# Mutating a nanobody against a DUF1871 family protein

The target is a DUF1871 family protein from Staphylococcaceae: MAEMEKNEVNIALYQLLADWNPMHFEDKTMGDAEVYEMMDAVHQIDDVNELARKFQSIFQYSFEEKLAIEDCQKKANEALSLEGTCGL

The starting nanobody, numbered sequentially along its chain: EVQLVESGGGLVQPGGSLTLSCAASGSGFIIISMAWYRQAPGKKRELVAEIYRGGFTYYMDSVKGRFTISRDNAKNSVYLQMNSLRAEDTAVYYCAALAVSPGFGLERHWGQGTLVTVSS

Predicted starting complex, target first:
Amino acid sequence: MAEMEKNEVNIALYQLLADWNPMHFEDKTMGDAEVYEMMDAVHQIDDVNELARKFQSIFQYSFEEKLAIEDCQKKANEALSLEGTCGL
Amino acid sequence: EVQLVESGGGLVQPGGSLTLSCAASGSGFIIISMAWYRQAPGKKRELVAEIYRGGFTYYMDSVKGRFTISRDNAKNSVYLQMNSLRAEDTAVYYCAALAVSPGFGLERHWGQGTLVTVSS
């Protein structure tokens, strides 16, 4: 079974979170600061529900936009599952 | 390349049950989640259920308590047990896999779909 190197996981994690683009920016790099904050959260938080609330709070703080918690939970699940592919 | 093969669709009466199966094959990738989507005529494709590498599951509200997603990691297969079927469950059901590979990144892959018809 293939394994992912840490830098490859981080590249894919950026892709996952930037492509989410819940603010619908035409230039998705306008949300890069929030994407990097979310990447940091993925590396520090193992609990799906805690991570989802962190994603929600990042966007609430930056844009005063309250994302649906269910959408944040889906993205958090994807992010944690992706991080778990990092090679042993 | 990930290849997804669905089976188990068919015609069933309201209140009946079906089990959908999907087998993933290929090499050079890691599946991080497998999911079932459905699309009824004239409607958008919608996520029905998803199961992640860690074992967590998601269900859309209208199927909670009636549908169960499960996975056999040894076979790279996912199943959707559909109970208490209703006419509004009629749709083409698609297996999907979110997969990552060294050097190629993250992609969602789709099966060809299997038709489920719930009709008296």
């Amino acid at each position: 079974m293939a394994e992912m190197e840490k830098n490859e996981v981080n590249i894919a994690l950026y892709q996952l979170l930037a492509d989410w683009n819940p603010m619908h920016f035409e230039d998705k790099t306008m949300g890069d600061a929030e994407v990097y904050e979310m990447m940091d959260a993925v590396h520090q938080i193992d609990d799906v529900n805690e991570l989802a609330r962190k994603f929600q709070s990042i966007f609430q703080y930056s844009f005063e936009e309250k994302l649906a918690i269910e959408d944040c939970q889906k993205k958090a699940n994807e992010a944690l599952s992706l991080e778990g592919t990092c090679g042993l | 390349e990930v290849q997804l093969v669905e089976s188990g669709g068919g015609l069933v009466q309201p209140g009946g049950s079906l089990t959908l199966s999907c087998a993933a094959s290929g090499s050079g990738f890691i599946i991080i989640s497998m999911a079932w989507y459905r699309q009824a005529p004239g409607k958008k494709r919608e996520l029905v259920a998803e199961i992640y590498r860690g074992g967590f599951t998601y269900y859309m509200d209208s199927v909670k308590g009636r549908f169960t997603i499960s996975r056999d990691n040894a076979k790279n297969s996912v199943y959707l047990q559909m109970n208490s079927l209703r006419a509004e469950d009629t749709a083409v059901y698609y297996c999907a896999a979110l997969a990552v590979s060294p050097g190629f990144g993250l992609e969602r892959h789709w099966g060809q779909g299997t038709l489920v018809t719930v009709s008296s």

All structures and outcomes here are computed predictions, and none has been verified by measurement.

1. Under G103E and G105A, both in CDR3, predicted affinity moves downward. In the parent, Gly103 makes a backbone hydrogen bond to target Glu8, and Gly105 grazes target Gln15. The mutant cannot be placed reliably, though a new acid beside Glu8 could plausibly be repelled.

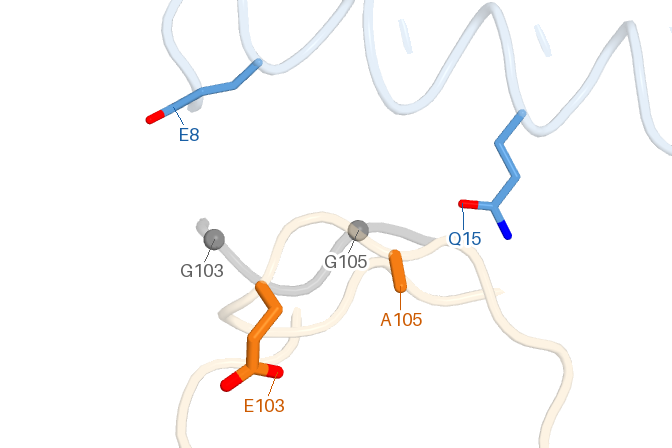
G103E and G105A near target Glu8 and Gln15, with old side chains gray, new ones orange and target residues blue. These views use one predicted model apiece and draw its polar contacts as dashes; some don't hold up in repeat predictions, and the text doesn't count them.

2. For G28S in CDR1 and G54N in CDR2, the affinity forecast is up. Neither residue at position 28 holds a steady contact. Gly54 only brushes target Ser81, whereas Asn54 hydrogen-bonds to target Asn77 and makes a backbone hydrogen bond to Ser81. The binder's Arg53 also gains a backbone bond to Ser81, and its Ile32 reaches target Glu78. An amide seems to suit this polar patch, although the two mutations are not tested separately. This mutant becomes the parent.

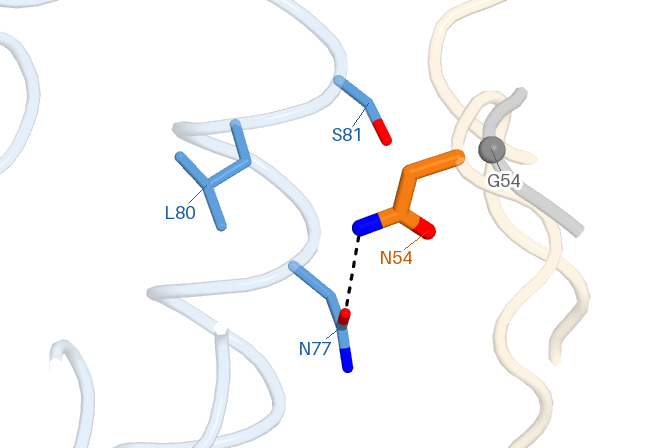
G54N with target Asn77, Leu80 and Ser81.

3. I32V in CDR1 and L106N in CDR3 likely make a far looser binder than the parent. The shorter Val32 keeps target Ser81 and Leu82 but loses Glu78. Asn106 still lies against target Leu16, probably a poor partner for a polar group, and lacks leucine's backbone hydrogen bond to target Gln15.

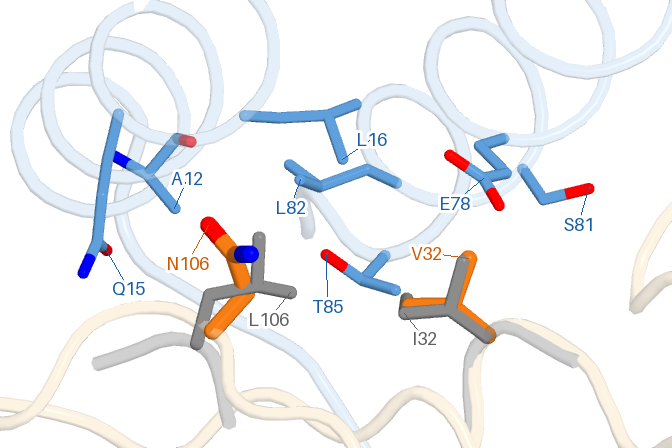
I32V and L106N with target Gln15, Leu16, Glu78, Ser81 and Leu82.

4. With R53S and G103K, modelled affinity falls sharply. The parent's Arg53, in CDR2, rests on target Ser81 and Thr85, a span serine may be too short to cover. The mutant has no dependable pose, so the effect of replacing Gly103 beside target Glu8 is unclear.

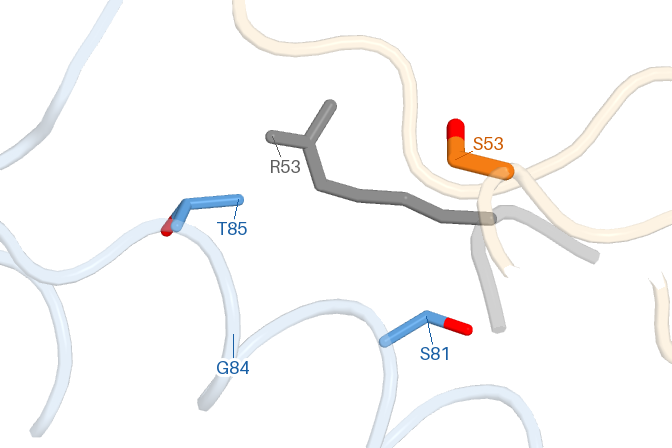
R53S laid onto the parent's pose, with target Ser81, Gly84 and Thr85.

5. The prediction for I30Y in CDR1 and F56V in CDR2 is affinity far down. The parent's Ile30 nestles among target Ala2, Glu3, Met4 and Thr85, while its Phe56 covers target Val48 and Asn77. Tyrosine may crowd one site and valine underfill the other, but the mutant's placement is uncertain.

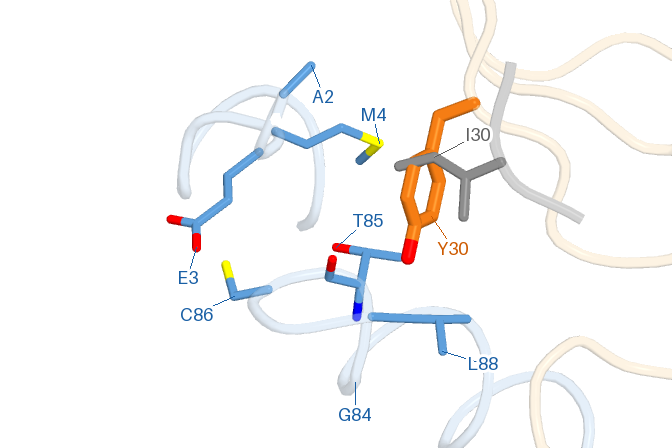
I30Y with target Ala2, Glu3, Met4 and Thr85.

6. I32F and L98G are expected to loosen binding greatly. The parent's Ile32 and its CDR3 residue Leu98 both press against target Glu78. No convincing complex emerges, perhaps because adding a ring at one position and removing the side chain at the other spoils the fit along that helix.

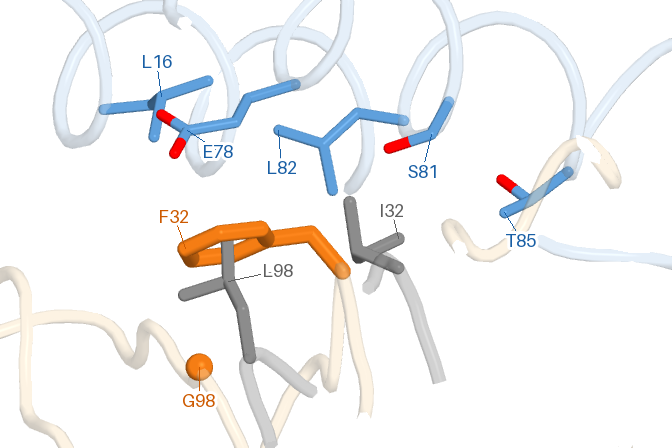
I32F and L98G with target Leu16, Glu78, Ser81 and Leu82.

7. Under Y52N in CDR2 and P102N in CDR3, computed affinity drops steeply. The parent's Tyr52 lies across target Asn77 and Glu78, and its Pro102 meets target Met4. Asparagine offers neither a broad ring nor proline's rigidity, which may be why the mutant finds no clear pose.

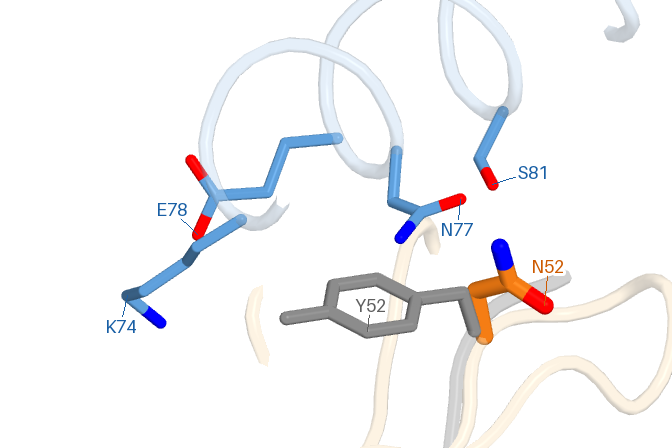
Y52N overlaid on the parent's pose, with target Lys74, Asn77 and Glu78.

8. For E50P in CDR2 and V100I in CDR3, predicted affinity is well down. The parent's Glu50 forms a salt bridge with target Lys74, and its Val100 touches target Met4 and Leu82. Proline cannot keep that bridge and may distort the backbone, but the uncertain structure leaves each mutation's share open.

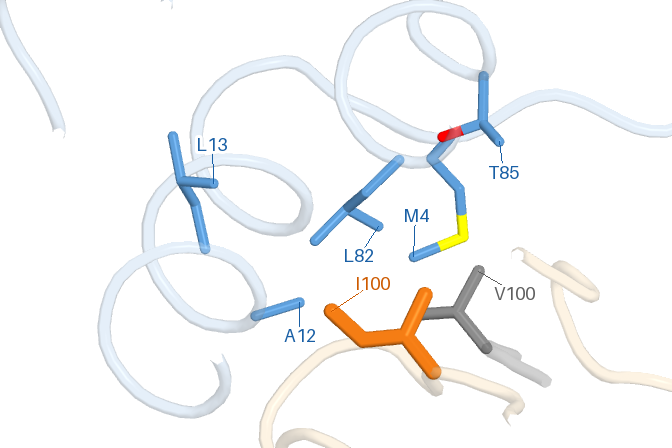
V100I laid onto the parent's pose, with target Met4, Ala12 and Leu82.

9. N54L and F56L likely give a much looser binder. Both parent residues contact target Asn77, Asn54 through a hydrogen bond and Phe56 through packing. The mutant's geometry is unresolved, but leucine supplies neither an amide nor a flat aromatic face.

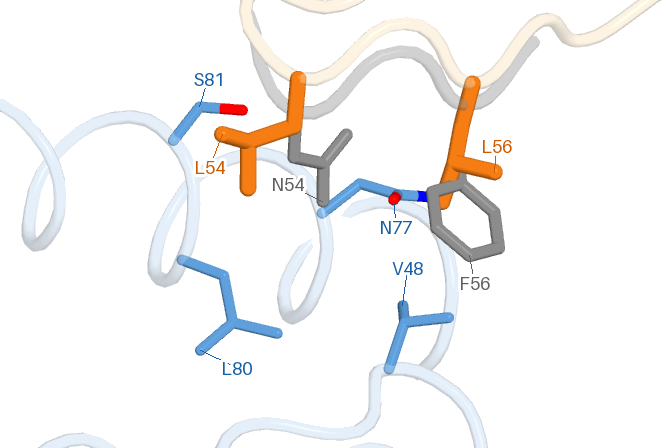
N54L and F56L with target Val48, Asn77, Leu80 and Ser81.

10. With E50D and P102Q, expected affinity moves far downward. Aspartate keeps the charge of Glu50 but may fall short of target Lys74, while glutamine replaces the proline ring that sits on target Met4. There is no trustworthy pose to check either idea against.

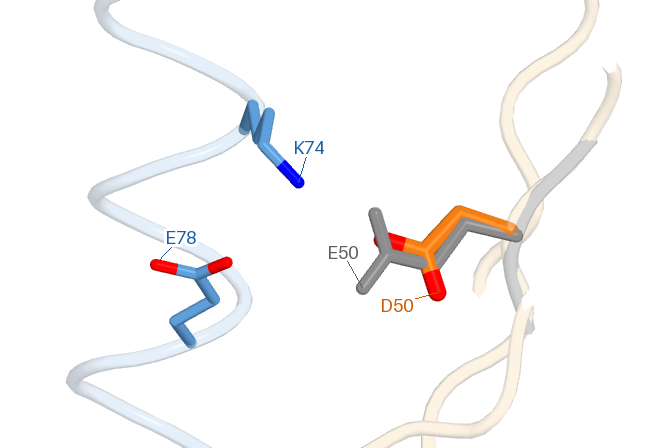
E50D overlaid on the parent's pose, with target Lys74 and Glu78.

11. The affinity forecast for R53Y and L106N is down. Tyr53 still touches target Ser81 but loses the backbone bond to it and the contact with target Thr85. Asn106 trades packing against target Leu16 for added hydrogen bonds to target Ala12 and Gln15. The binder's Asn54 also loses its bond to Ser81, and the new polar contacts apparently fail to compensate.

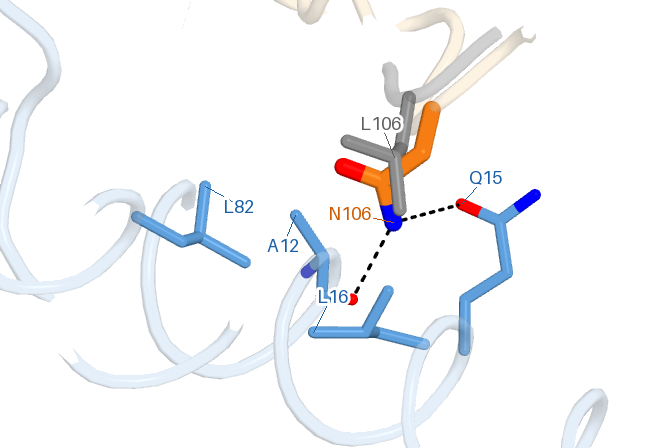
L106N with target Ala12, Gln15, Leu16 and Leu82.

12. I30R and F56R are predicted to make the nanobody bind far more loosely. Long, charged side chains replace hydrophobic ones that lie against the target's N-terminus and its Val48. The mutant is not placed with confidence, but burying those charges would probably be costly.

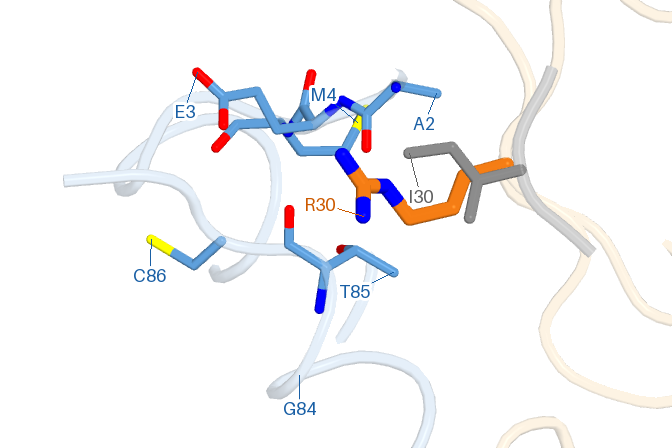
I30R laid onto the parent's pose, with target Ala2, Glu3, Met4 and Thr85.

13. Under I30L and Y58N, modelled affinity sinks a long way. Leucine branches differently from isoleucine and may fit the target's N-terminus less well, while asparagine removes the CDR2 ring resting on target Glu70. Without a settled pose, the cause remains open.

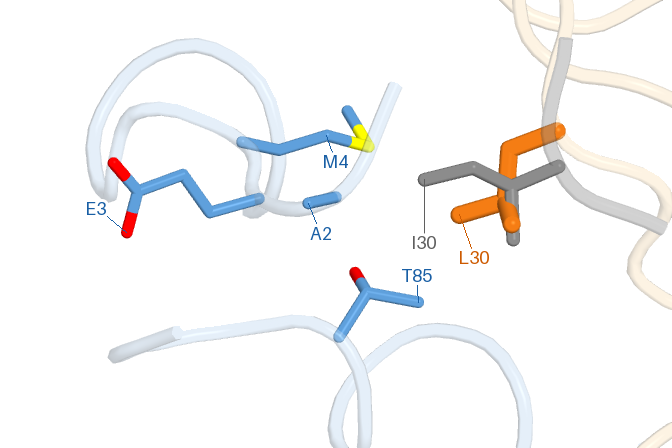
I30L with target Ala2, Glu3, Met4 and Thr85.

14. For Y58L and G103R, predicted affinity is about flat, and the parent stays. Leu58 lets go of target Glu70, and Arg103 loses the backbone bond to target Glu8, which the binder's Pro102 now touches. Both original contacts therefore look dispensable in this combination.

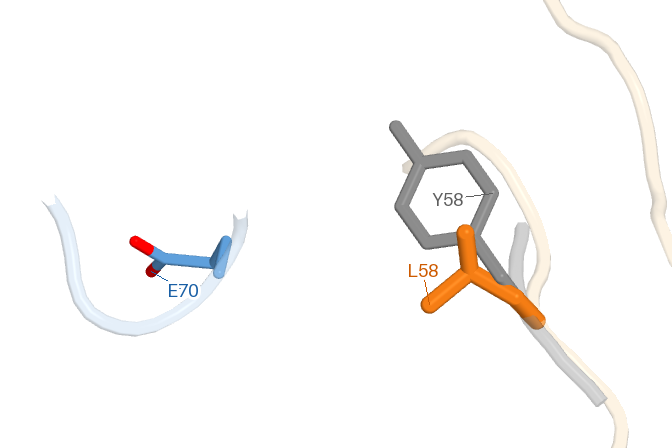
Y58L with target Glu70.

15. V100L and L106N likely leave the binder much looser than the parent. Leu100 keeps target Met4 but exchanges Leu82 for Ala12. Asn106 hydrogen-bonds to the backbone of target Ala12 and leaves Leu16. Losing hydrophobic contact with both target leucines may explain the drop.

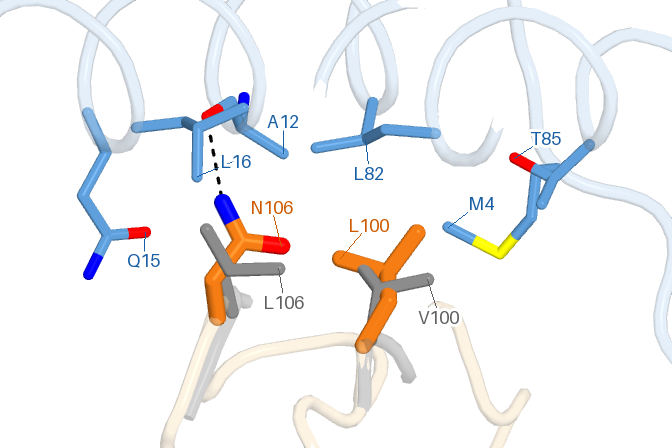
V100L and L106N with target Met4, Ala12, Gln15, Leu16 and Leu82.

16. With I32V and F56Y, computed affinity falls heavily. Valine trims the side chain facing target Glu78, Ser81 and Leu82, and tyrosine adds a hydroxyl near target Val48 and Asn77. Even these conservative changes leave no reliable pose, suggesting a close fit at one or both sites.

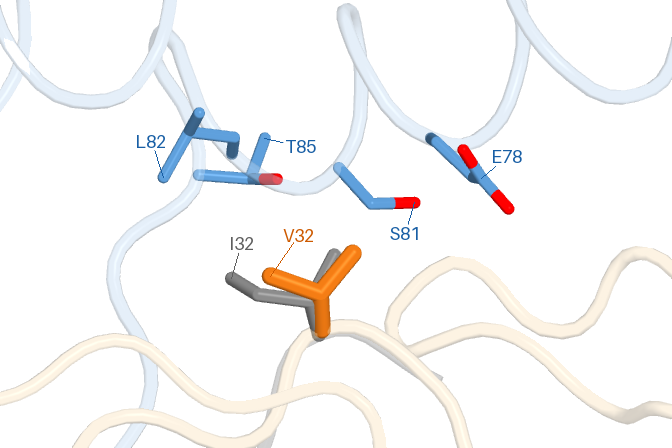
I32V with target Glu78, Ser81, Leu82 and Thr85.

17. For F104L and R108D, both in CDR3, the affinity prediction points up. Position 104 has no stable contact before or after. The parent's Arg108 forms a salt bridge with target Glu78 but sits near the positive target Lys74, while Asp108 engages neither. Relief of that repulsion may help, though the contacts do not clearly explain the gain. Both mutations carry forward into the new parent.

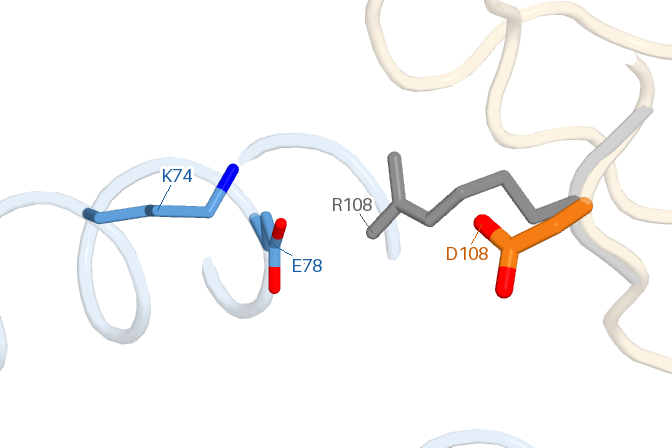
R108D with target Lys74 and Glu78.

18. L98F and S101D, both in CDR3, are expected to give a far looser binder. Phe98 keeps target Glu78 and adds Leu16, while Asp101 loses serine's faint touch on target Met4. The binder's Ile30, Tyr52 and Val100 lose target Glu3, Lys74 and Leu82, respectively, so the larger ring may be nudging the interface apart.

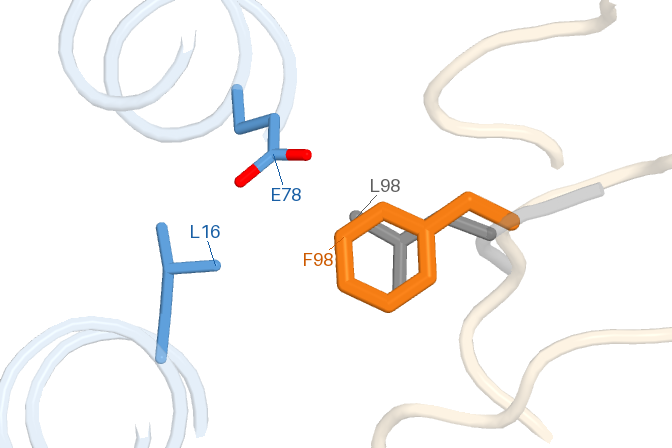
L98F with target Leu16 and Glu78.

19. Under S28N and G103T, predicted affinity hardly moves, and the parent is kept. Position 28 shifts its glancing contact from target Ala2 to Met1. Thr103 loses the backbone bond to target Glu8, perhaps offset by new packing of binder Pro102 against Glu8 and binder Leu106 against target Ala12 and Gln15.

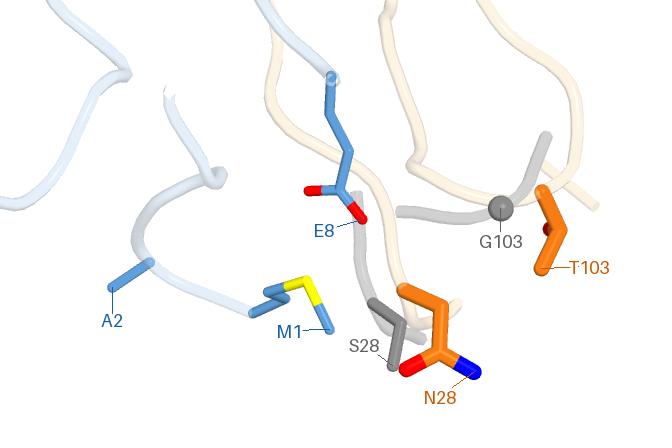
S28N and G103T with target Met1, Ala2 and Glu8.

The best design is mutant 17, which carries G28S, G54N, F104L and R108D. Its interface is confidently modelled, and it is predicted to bind far better than the starting nanobody.

Its sequence is: EVQLVESGGGLVQPGGSLTLSCAASGSSFIIISMAWYRQAPGKKRELVAEIYRNGFTYYMDSVKGRFTISRDNAKNSVYLQMNSLRAEDTAVYYCAALAVSPGLGLEDHWGQGTLVTVSS

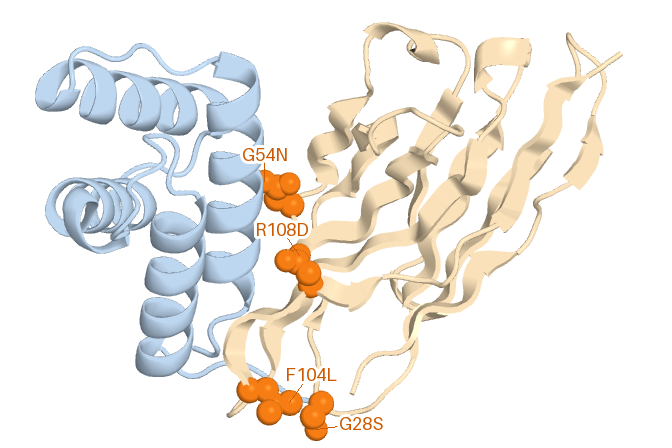
The final complex, with the target pale blue, the binder pale orange and side chains that differ from the start as orange spheres.

The predictions favor a binder with closely fitted hydrophobic side chains: Ile30 at the target's N-terminus and Thr85, Ile32 and Leu98 around target Glu78, Val100 on target Met4 and Leu82, Pro102 on Met4, and Leu106 on target Leu16. In CDR2, they favor aromatic Tyr52 and Phe56 beside target Asn77, Glu50 paired with target Lys74, a long Arg53 over target Ser81 and Thr85, and Asn54 hydrogen-bonding to Asn77 and Ser81. Because the mutations come in pairs, these individual preferences are inferences.

Binder positions 28, 58, 103 and 104 accept some substitutions, and the salt bridge from Arg108 appears unnecessary. The predictions argue against resizing the main packing residues, giving them a charge, or trading their hydrophobic contacts for extra hydrogen bonds.